Designing a nanobody against an HTH luxR-type domain-containing protein

The target is an HTH luxR-type domain-containing protein from Chloroflexota: MRKNSLLPNSFSEREQEVFQLLLQGLSNKEIASTLGICQKTVEKHLANIYIKIGASSRAEAIVWYLEKGRDFPT

The starting nanobody, numbered sequentially along its chain, is: QVQLVESGGGLVQAGGSLKVSCAASGRTDLIAAYAWFRQAPGKEREFVSGIQNSGRTYYADSVKGRFTISRDNTKNTVSLQMDSLKPEDTAVYYCAAVALNDPSTSGNFFKFYWGQGTQVTVSS

The two are predicted to dock like this:
Amino acid sequence: MRKNSLLPNSFSEREQEVFQLLLQGLSNKEIASTLGICQKTVEKHLANIYIKIGASSRAEAIVWYLEKGRDFPT
Amino acid sequence: QVQLVESGGGLVQAGGSLKVSCAASGRTDLIAAYAWFRQAPGKEREFVSGIQNSGRTYYADSVKGRFTISRDNTKNTVSLQMDSLKPEDTAVYYCAAVALNDPSTSGNFFKFYWGQGTQVTVSS
Repeated sequence: MRKNSLLPNSFSEREQEVFQLLLQGLSNKEIASTLGICQKTVEKHLANIYIKIGASSRAEAIVWYLEKGRDFPT
Repeated sequence: QVQLVESGGGLVQAGGSLKVSCAASGRTDLIAAYAWFRQAPGKEREFVSGIQNSGRTYYADSVKGRFTISRDNTKNTVSLQMDSLKPEDTAVYYCAAVALNDPSTSGNFFKFYWGQGTQVTVSS
């Protein structure tokens, strides 16, 4: 049975890596450099991530993730 | 692990200003972002503002232009300057930190840590 997960099951391994760096605030270029892939590939991963979570921008994706915290009591 | 402690809450008149602060300790090297949430009685906890390690900031629409989030890396503190306060801003304000986690062990990249909350009350 699935317990709490902060990321959708539909994220690929590469999408998870890209999102982890995005949350730290890295630019697309910095993500590309860190992962050893081209910036266009990062852009494709981000586009897929945005579709999966219903976001239309980097800012919406970050706010989407931060808002997951509203359900966690102290 | 990470511990968060808020301070600076209080009572203020509408139109006034207040600053709340959050001190982080422990594995602060793992923190990717800080956020402020608030919860008024009988309502769901809601996102107010966030700041990433890079310095990028985010605001809920209801507070844009009135609230300013900032971070002091020397003291591992994050602050929320609240100007032009309204009675509807009355809530308990919670500091949260999103810390990196090892994704290979659970599929969870991040873990949320929470402070105890600080009360902000805005009177008419």

All structures here are computed, so every effect on binding is a prediction rather than a measurement.

1. What does Gly50His/Tyr58Asn do in the binder's CDR2? Predicted affinity decreases, so the starting design remains the reference, the best design so far. There, Gly50 grazes target Leu66, and Tyr58 lies against target Ala59, Ile62 and Val63. The variant has no reliable pose, but histidine may crowd the site, and asparagine is small and polar for that hydrophobic patch.

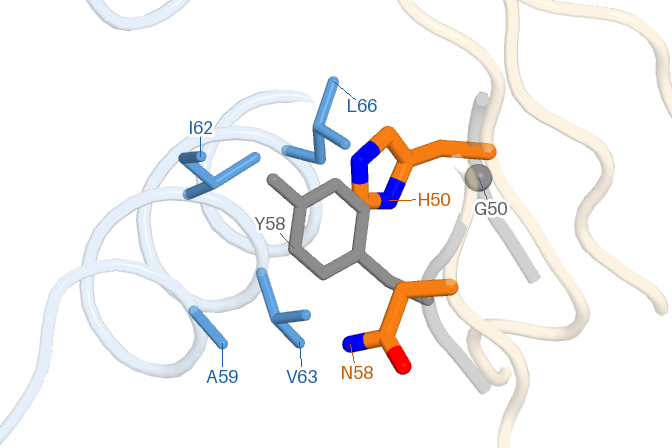
Gly50His/Tyr58Asn near target Ala59, Ile62, Val63 and Leu66, with old side chains gray, new ones orange and target residues blue. These views use one predicted model apiece and draw its polar contacts as dashes; only those that persist from model to model count as bonds in the text.

2. How does Gly50Tyr/Ser54Asp, also in CDR2, compare? It brings a large decrease in predicted affinity and is dropped. Ser54 normally rests on target Gly25. With no dependable model of the variant, we can only suspect that a ring at position 50 lacks room, or that a carboxylate sits poorly beside the target backbone.

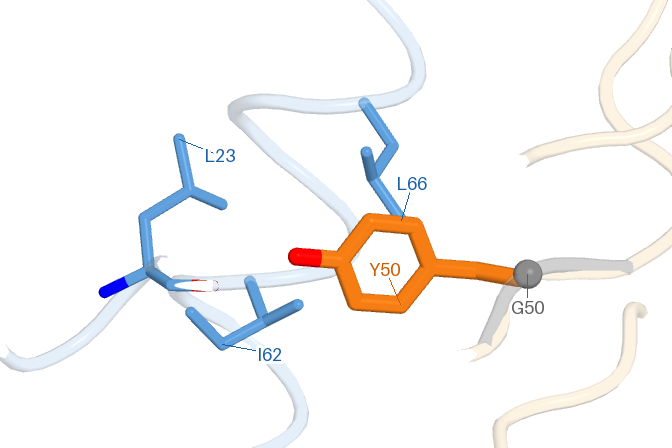
Gly50Tyr overlaid on the reference pose, near target Leu23, Ile62 and Leu66.

3. What follows from Arg56Ser/Phe112Gly, in CDR2 and CDR3? Predicted affinity decreases, and the reference stays. Arg56 hydrogen-bonds to the backbone of target Gly25, although it lies near the like charge of target Arg58. Phe112 covers target Leu6, Tyr65, Leu66 and Gly69. The new pose is uncertain, but stripping away that ring is a plausible cost.

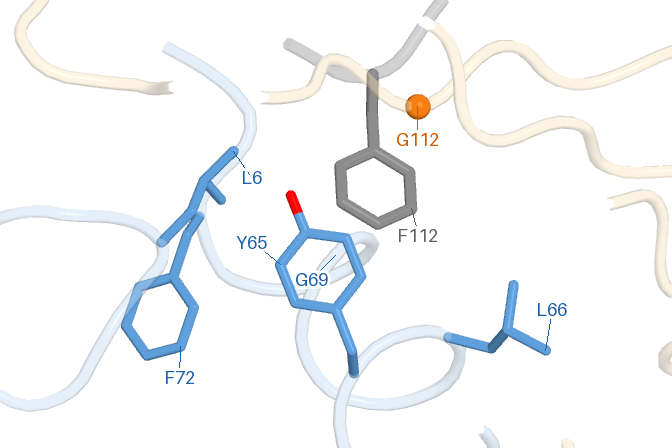
Phe112Gly beside target Leu6, Tyr65, Leu66, Gly69 and Phe72.

4. What about Asn53Asp in CDR2 with Pro103Lys in CDR3? Predicted affinity decreases sharply, and neither swap is kept. Asn53 only brushes target Gln24, Pro103 has no lasting contact, and the variant cannot be placed with confidence. The contacts do not explain this loss.

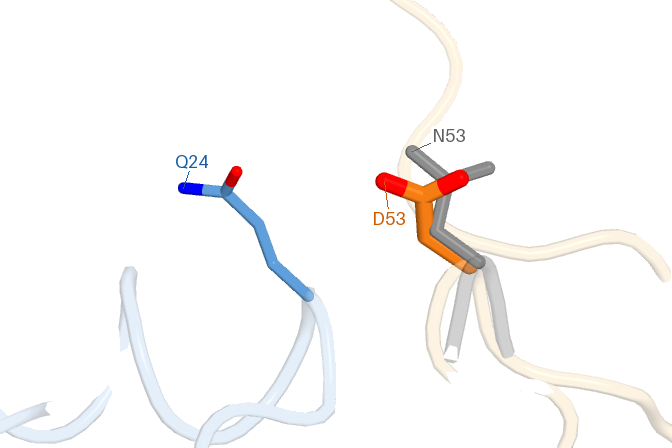
Asn53Asp overlaid on the reference pose, next to target Gln24.

5. How does the binder respond to Ala32Ser/Phe112Leu, in CDR1 and CDR3? The result is a large decrease in predicted affinity, leaving the reference in place. Ala32 sits against target Gln24, and serine makes that spot polar. Leucine keeps position 112 hydrophobic but lacks the flat ring that lay against target Tyr65 and Gly69. Either could matter, and no trustworthy pose emerges.

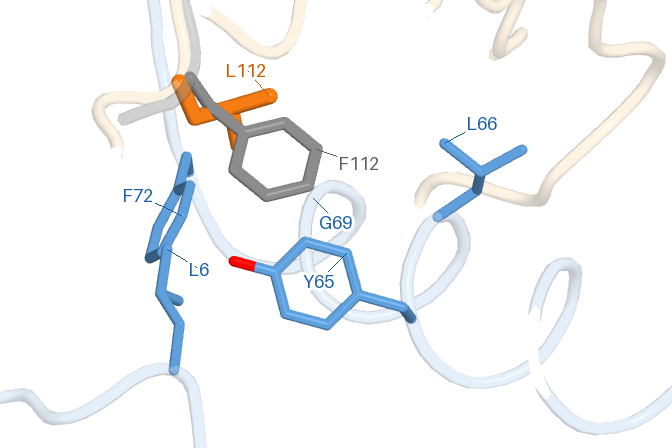
Phe112Leu overlaid on the reference pose, near target Leu6, Tyr65, Leu66 and Gly69.

6. Where does Ala33Val/Tyr58Met, in CDR1 and CDR2, lead? Predicted affinity is about the same, so the reference stands. Val33 packs against target Leu23 and Leu66, where alanine hardly reached Leu66. Met58 keeps target Ile62 and Val63 but loses Ala59, and the binder's Phe37 and Gln52 also shed some packing. These gains and losses may cancel.

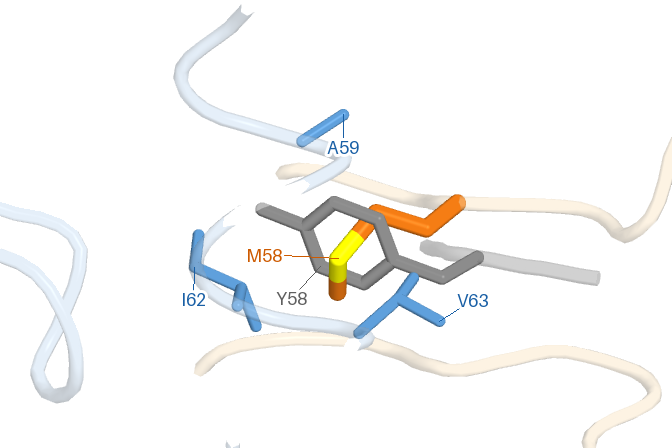
Tyr58Met beside target Ala59, Ile62 and Val63.

7. What happens with Arg56Lys/Tyr58Trp in CDR2? Predicted affinity decreases steeply, and the pair is discarded. Lysine keeps the positive charge near target Arg58 and may miss arginine's hydrogen bond to target Gly25. Tryptophan may be too bulky for the patch that tyrosine covered. Both ideas are tentative, since the pose is unresolved.

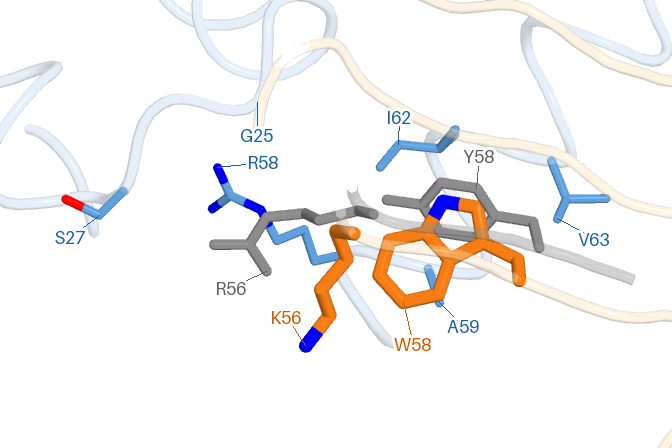
Arg56Lys/Tyr58Trp near target Gly25, Arg58, Ala59, Ile62 and Val63.

8. How does Arg56Asp/Phe109Leu, in CDR2 and CDR3, fare? Predicted affinity holds roughly steady, and the reference is unchanged. Asp56 removes the like-charge pairing with target Arg58 but makes no steady contact, so the Gly25 hydrogen bond appears dispensable. Leu109 keeps phenylalanine's contact with target Leu7 and trades target Gln20 for Gln16.

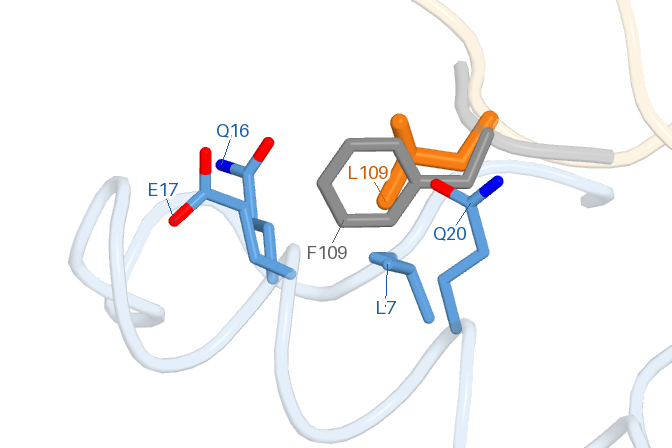
Phe109Leu among target Leu7, Gln16, Glu17 and Gln20.

9. What comes of Gly50Pro in CDR2 with Leu100Tyr in CDR3? There is a large decrease in predicted affinity, and both are left behind. The original residues only skim the target, at Leu66 and Gln24 respectively, and the variant has no convincing pose. Proline could distort the binder's strand, or tyrosine could crowd target Gln24.

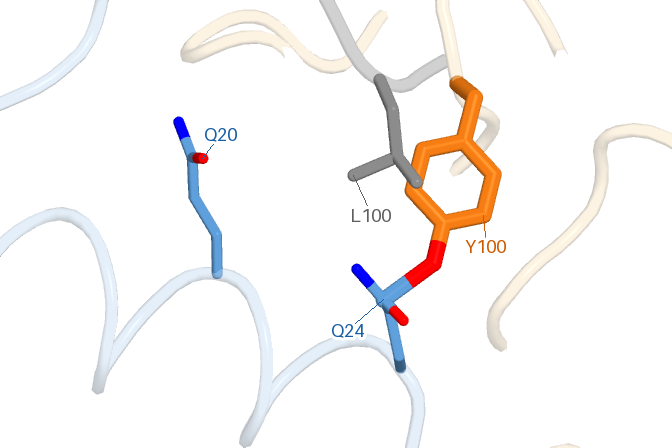
Leu100Tyr near target Gln20 and Gln24.

10. What is the effect of Ala33Tyr/Gly50Ser, in CDR1 and CDR2? Predicted affinity decreases greatly, so the starting design is still the reference. Both original residues lie at the edge of target Leu66, and the new contacts cannot be modeled reliably. Tyrosine may overfill a space that accepted valine. Even serine may be too much at position 50, although no swap there has been tested alone.

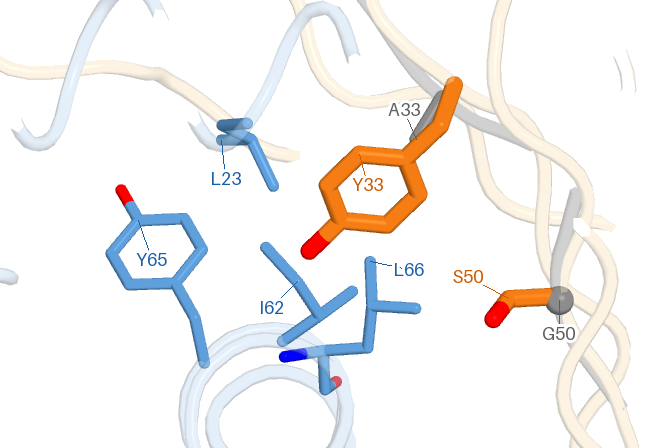
Ala33Tyr/Gly50Ser overlaid on the reference pose, near target Leu23, Ile62, Tyr65 and Leu66.

11. What does Asn53Arg/Phe109Leu do in CDR2 and CDR3? Predicted affinity increases, and this variant becomes the reference. Arg53 packs against and hydrogen-bonds to target Gln24, which asparagine scarcely reached. Leu109 moves from target Leu7 and Gln20 to Gln16, and binder Phe37 loses target Gly69. Arginine's reach is an appealing explanation, since Phe109Leu brought no net gain in variant 8, but its partner swap differed there.

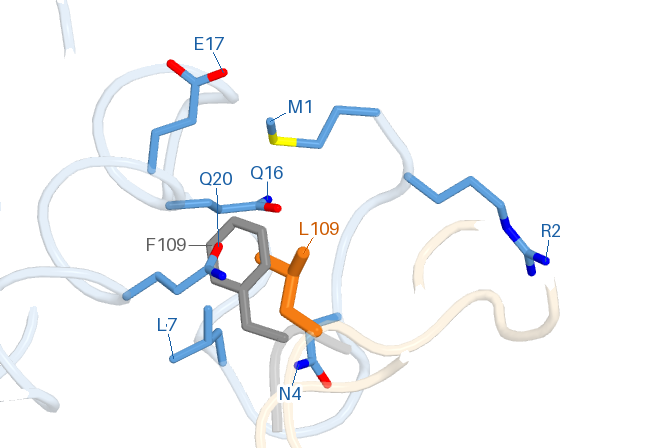
Phe109Leu with target Leu7, Gln16, Glu17 and Gln20.

12. How does this reference take Ser54Asn/Tyr58Glu in CDR2? Predicted affinity decreases heavily, and the swaps are dropped. In the reference, Ser54 hydrogen-bonds to the backbone of target Gln24 and Gly25, a close fit that asparagine could disturb. Glutamate would put a charge on the hydrophobic patch of target Ala59, Ile62 and Val63. No firm pose is available to test either explanation.

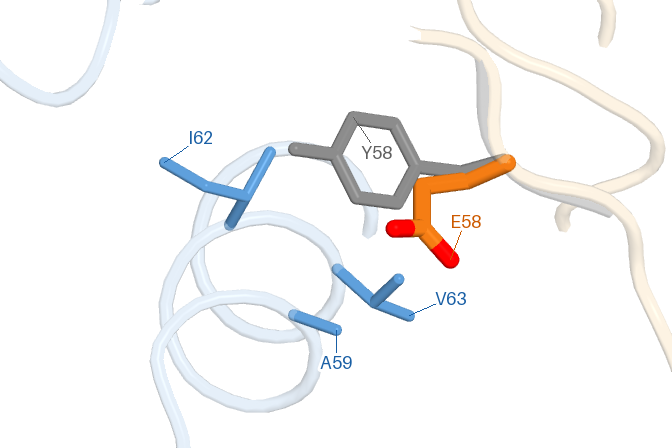
Tyr58Glu overlaid on the reference pose, beside target Ala59, Ile62 and Val63.

13. What about Tyr58Phe in CDR2 with Asn108Asp in CDR3? An increase in predicted affinity makes this the new reference. Phe58 covers the same patch as tyrosine, suggesting that the hydroxyl is unnecessary. Position 108 exchanges a hydrogen bond to target Ser5 for packing on Leu6. Elsewhere, the backbone of binder Leu109 gains a hydrogen bond to target Gln20, binder Trp114 reaches target Phe72, and binder Phe47 loses target Val63. Neither swap can be credited alone.

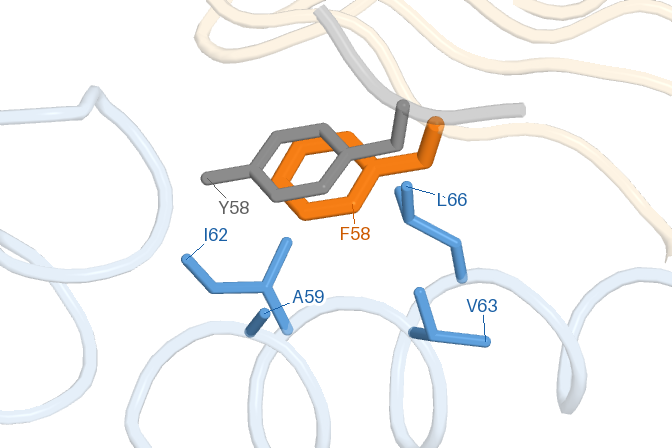
Tyr58Phe beside target Ala59, Ile62, Val63 and Leu66.

14. How does Pro103Leu/Phe112Tyr play out in CDR3? Predicted affinity increases greatly, and both swaps enter the reference. Proline only grazed target Gln20, whereas Leu103 lies along target Gln16, Glu17 and Gln20. Tyr112 keeps the ring against target Tyr65 and Gly69 and adds hydrogen bonds to the backbone of Tyr65, Leu66 and Gly69. Its hydroxyl probably suits the exposed backbone where this target helix ends. It also packs on target Arg70 and Asp71, bonding to Asp71 through its own backbone, while binder Tyr94 takes up the contact with target Phe72. Both swaps may contribute.

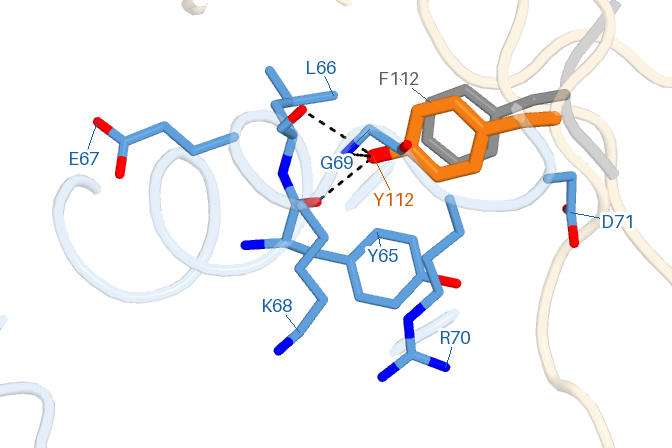
Phe112Tyr alongside target Tyr65, Leu66, Gly69, Arg70 and Asp71.

15. What follows from Leu103Pro/Lys111Val, also in CDR3? A large decrease in predicted affinity leaves the reference as it was. Pro103 gives up the packing on target Gln16, Glu17 and Gln20, and Val111 loses lysine's contact with target Asp71. The backbones of binder Asn101 and Leu109 also lose their hydrogen bonds to target Gln20. This suggests that Leu103, Lys111 or both help seat the loop.

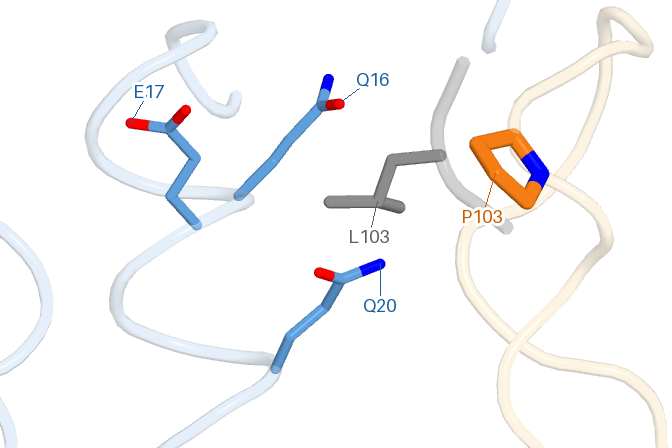
Leu103Pro near target Gln16, Glu17 and Gln20.

16. What happens with Ser54Thr/Tyr112Ile, in CDR2 and CDR3? Predicted affinity decreases sharply, and the variant is set aside. Thr54 preserves serine's contacts and adds a hydrogen bond to the backbone of target Gly25. Ile112 touches target Leu6, Tyr65 and Gly69, but loses all of tyrosine's hydrogen bonds and its packing on target Arg70 and Asp71. The pose also shifts. The loss of tyrosine is the likelier cause, though it is not isolated.

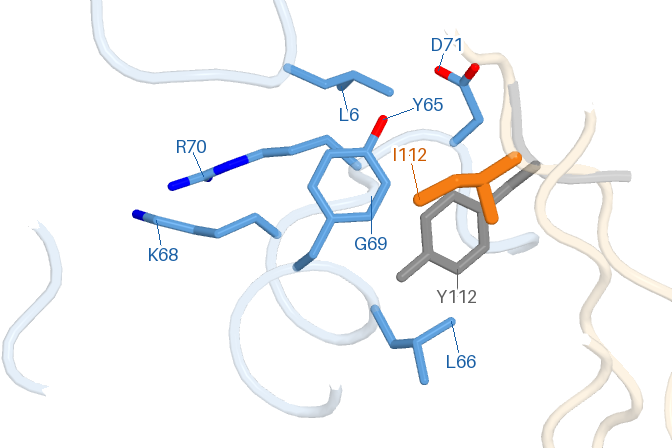
Tyr112Ile among target Leu6, Tyr65, Leu66, Gly69, Arg70 and Asp71.

The best design is variant 14, carrying Asn53Arg/Tyr58Phe/Pro103Leu/Asn108Asp/Phe109Leu/Phe112Tyr. Its interface is confidently modeled, and its predicted affinity is far above that of the start.

Its sequence is: QVQLVESGGGLVQAGGSLKVSCAASGRTDLIAAYAWFRQAPGKEREFVSGIQRSGRTFYADSVKGRFTISRDNTKNTVSLQMDSLKPEDTAVYYCAAVALNDLSTSGDLFKYYWGQGTQVTVSS

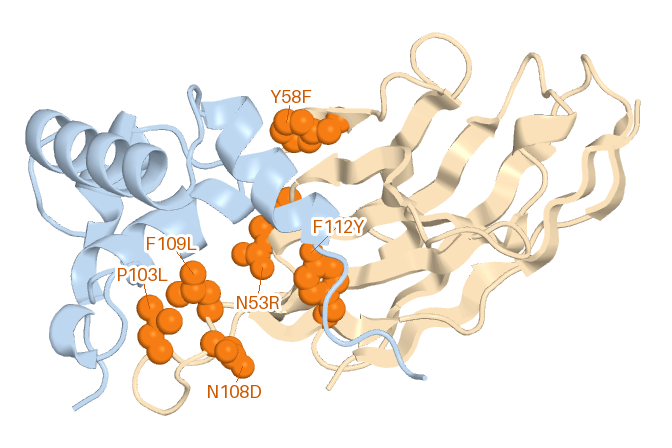
The final complex, with the target pale blue, the binder pale orange and side chains that differ from the start as orange spheres.

What does this target want from a binder? Every variant paired two swaps, so the preferences are inferred. The predictions favor tyrosine at binder position 112, supplying a ring and hydrogen bonds to the target's Tyr65 to Asp71 stretch, with binder Lys111 and the framework residues Phe37, Arg45, Phe47, Tyr94 and Trp114 around it. They also favor hydrophobic CDR3 side chains, namely Val98, Leu100, Leu103, Leu109 and Phe110, along the target helix from Gln16 to Gln24.

In CDR2, the predictions favor a medium-sized hydrophobic residue such as Phe58 over target Ala59, Ile62 and Val63. They also favor hydrogen-bonding residues, Gln52, Arg53 and Ser54, along target Leu22 to Gly25. Arg56 appears less important.

The swaps to avoid, each seen only in pairs with lower predicted affinity, are any replacement of binder Gly50 tried here, tyrosine at 33, asparagine, glutamate or tryptophan at 58, aspartate at 53 or 54, and a nonaromatic residue at 112.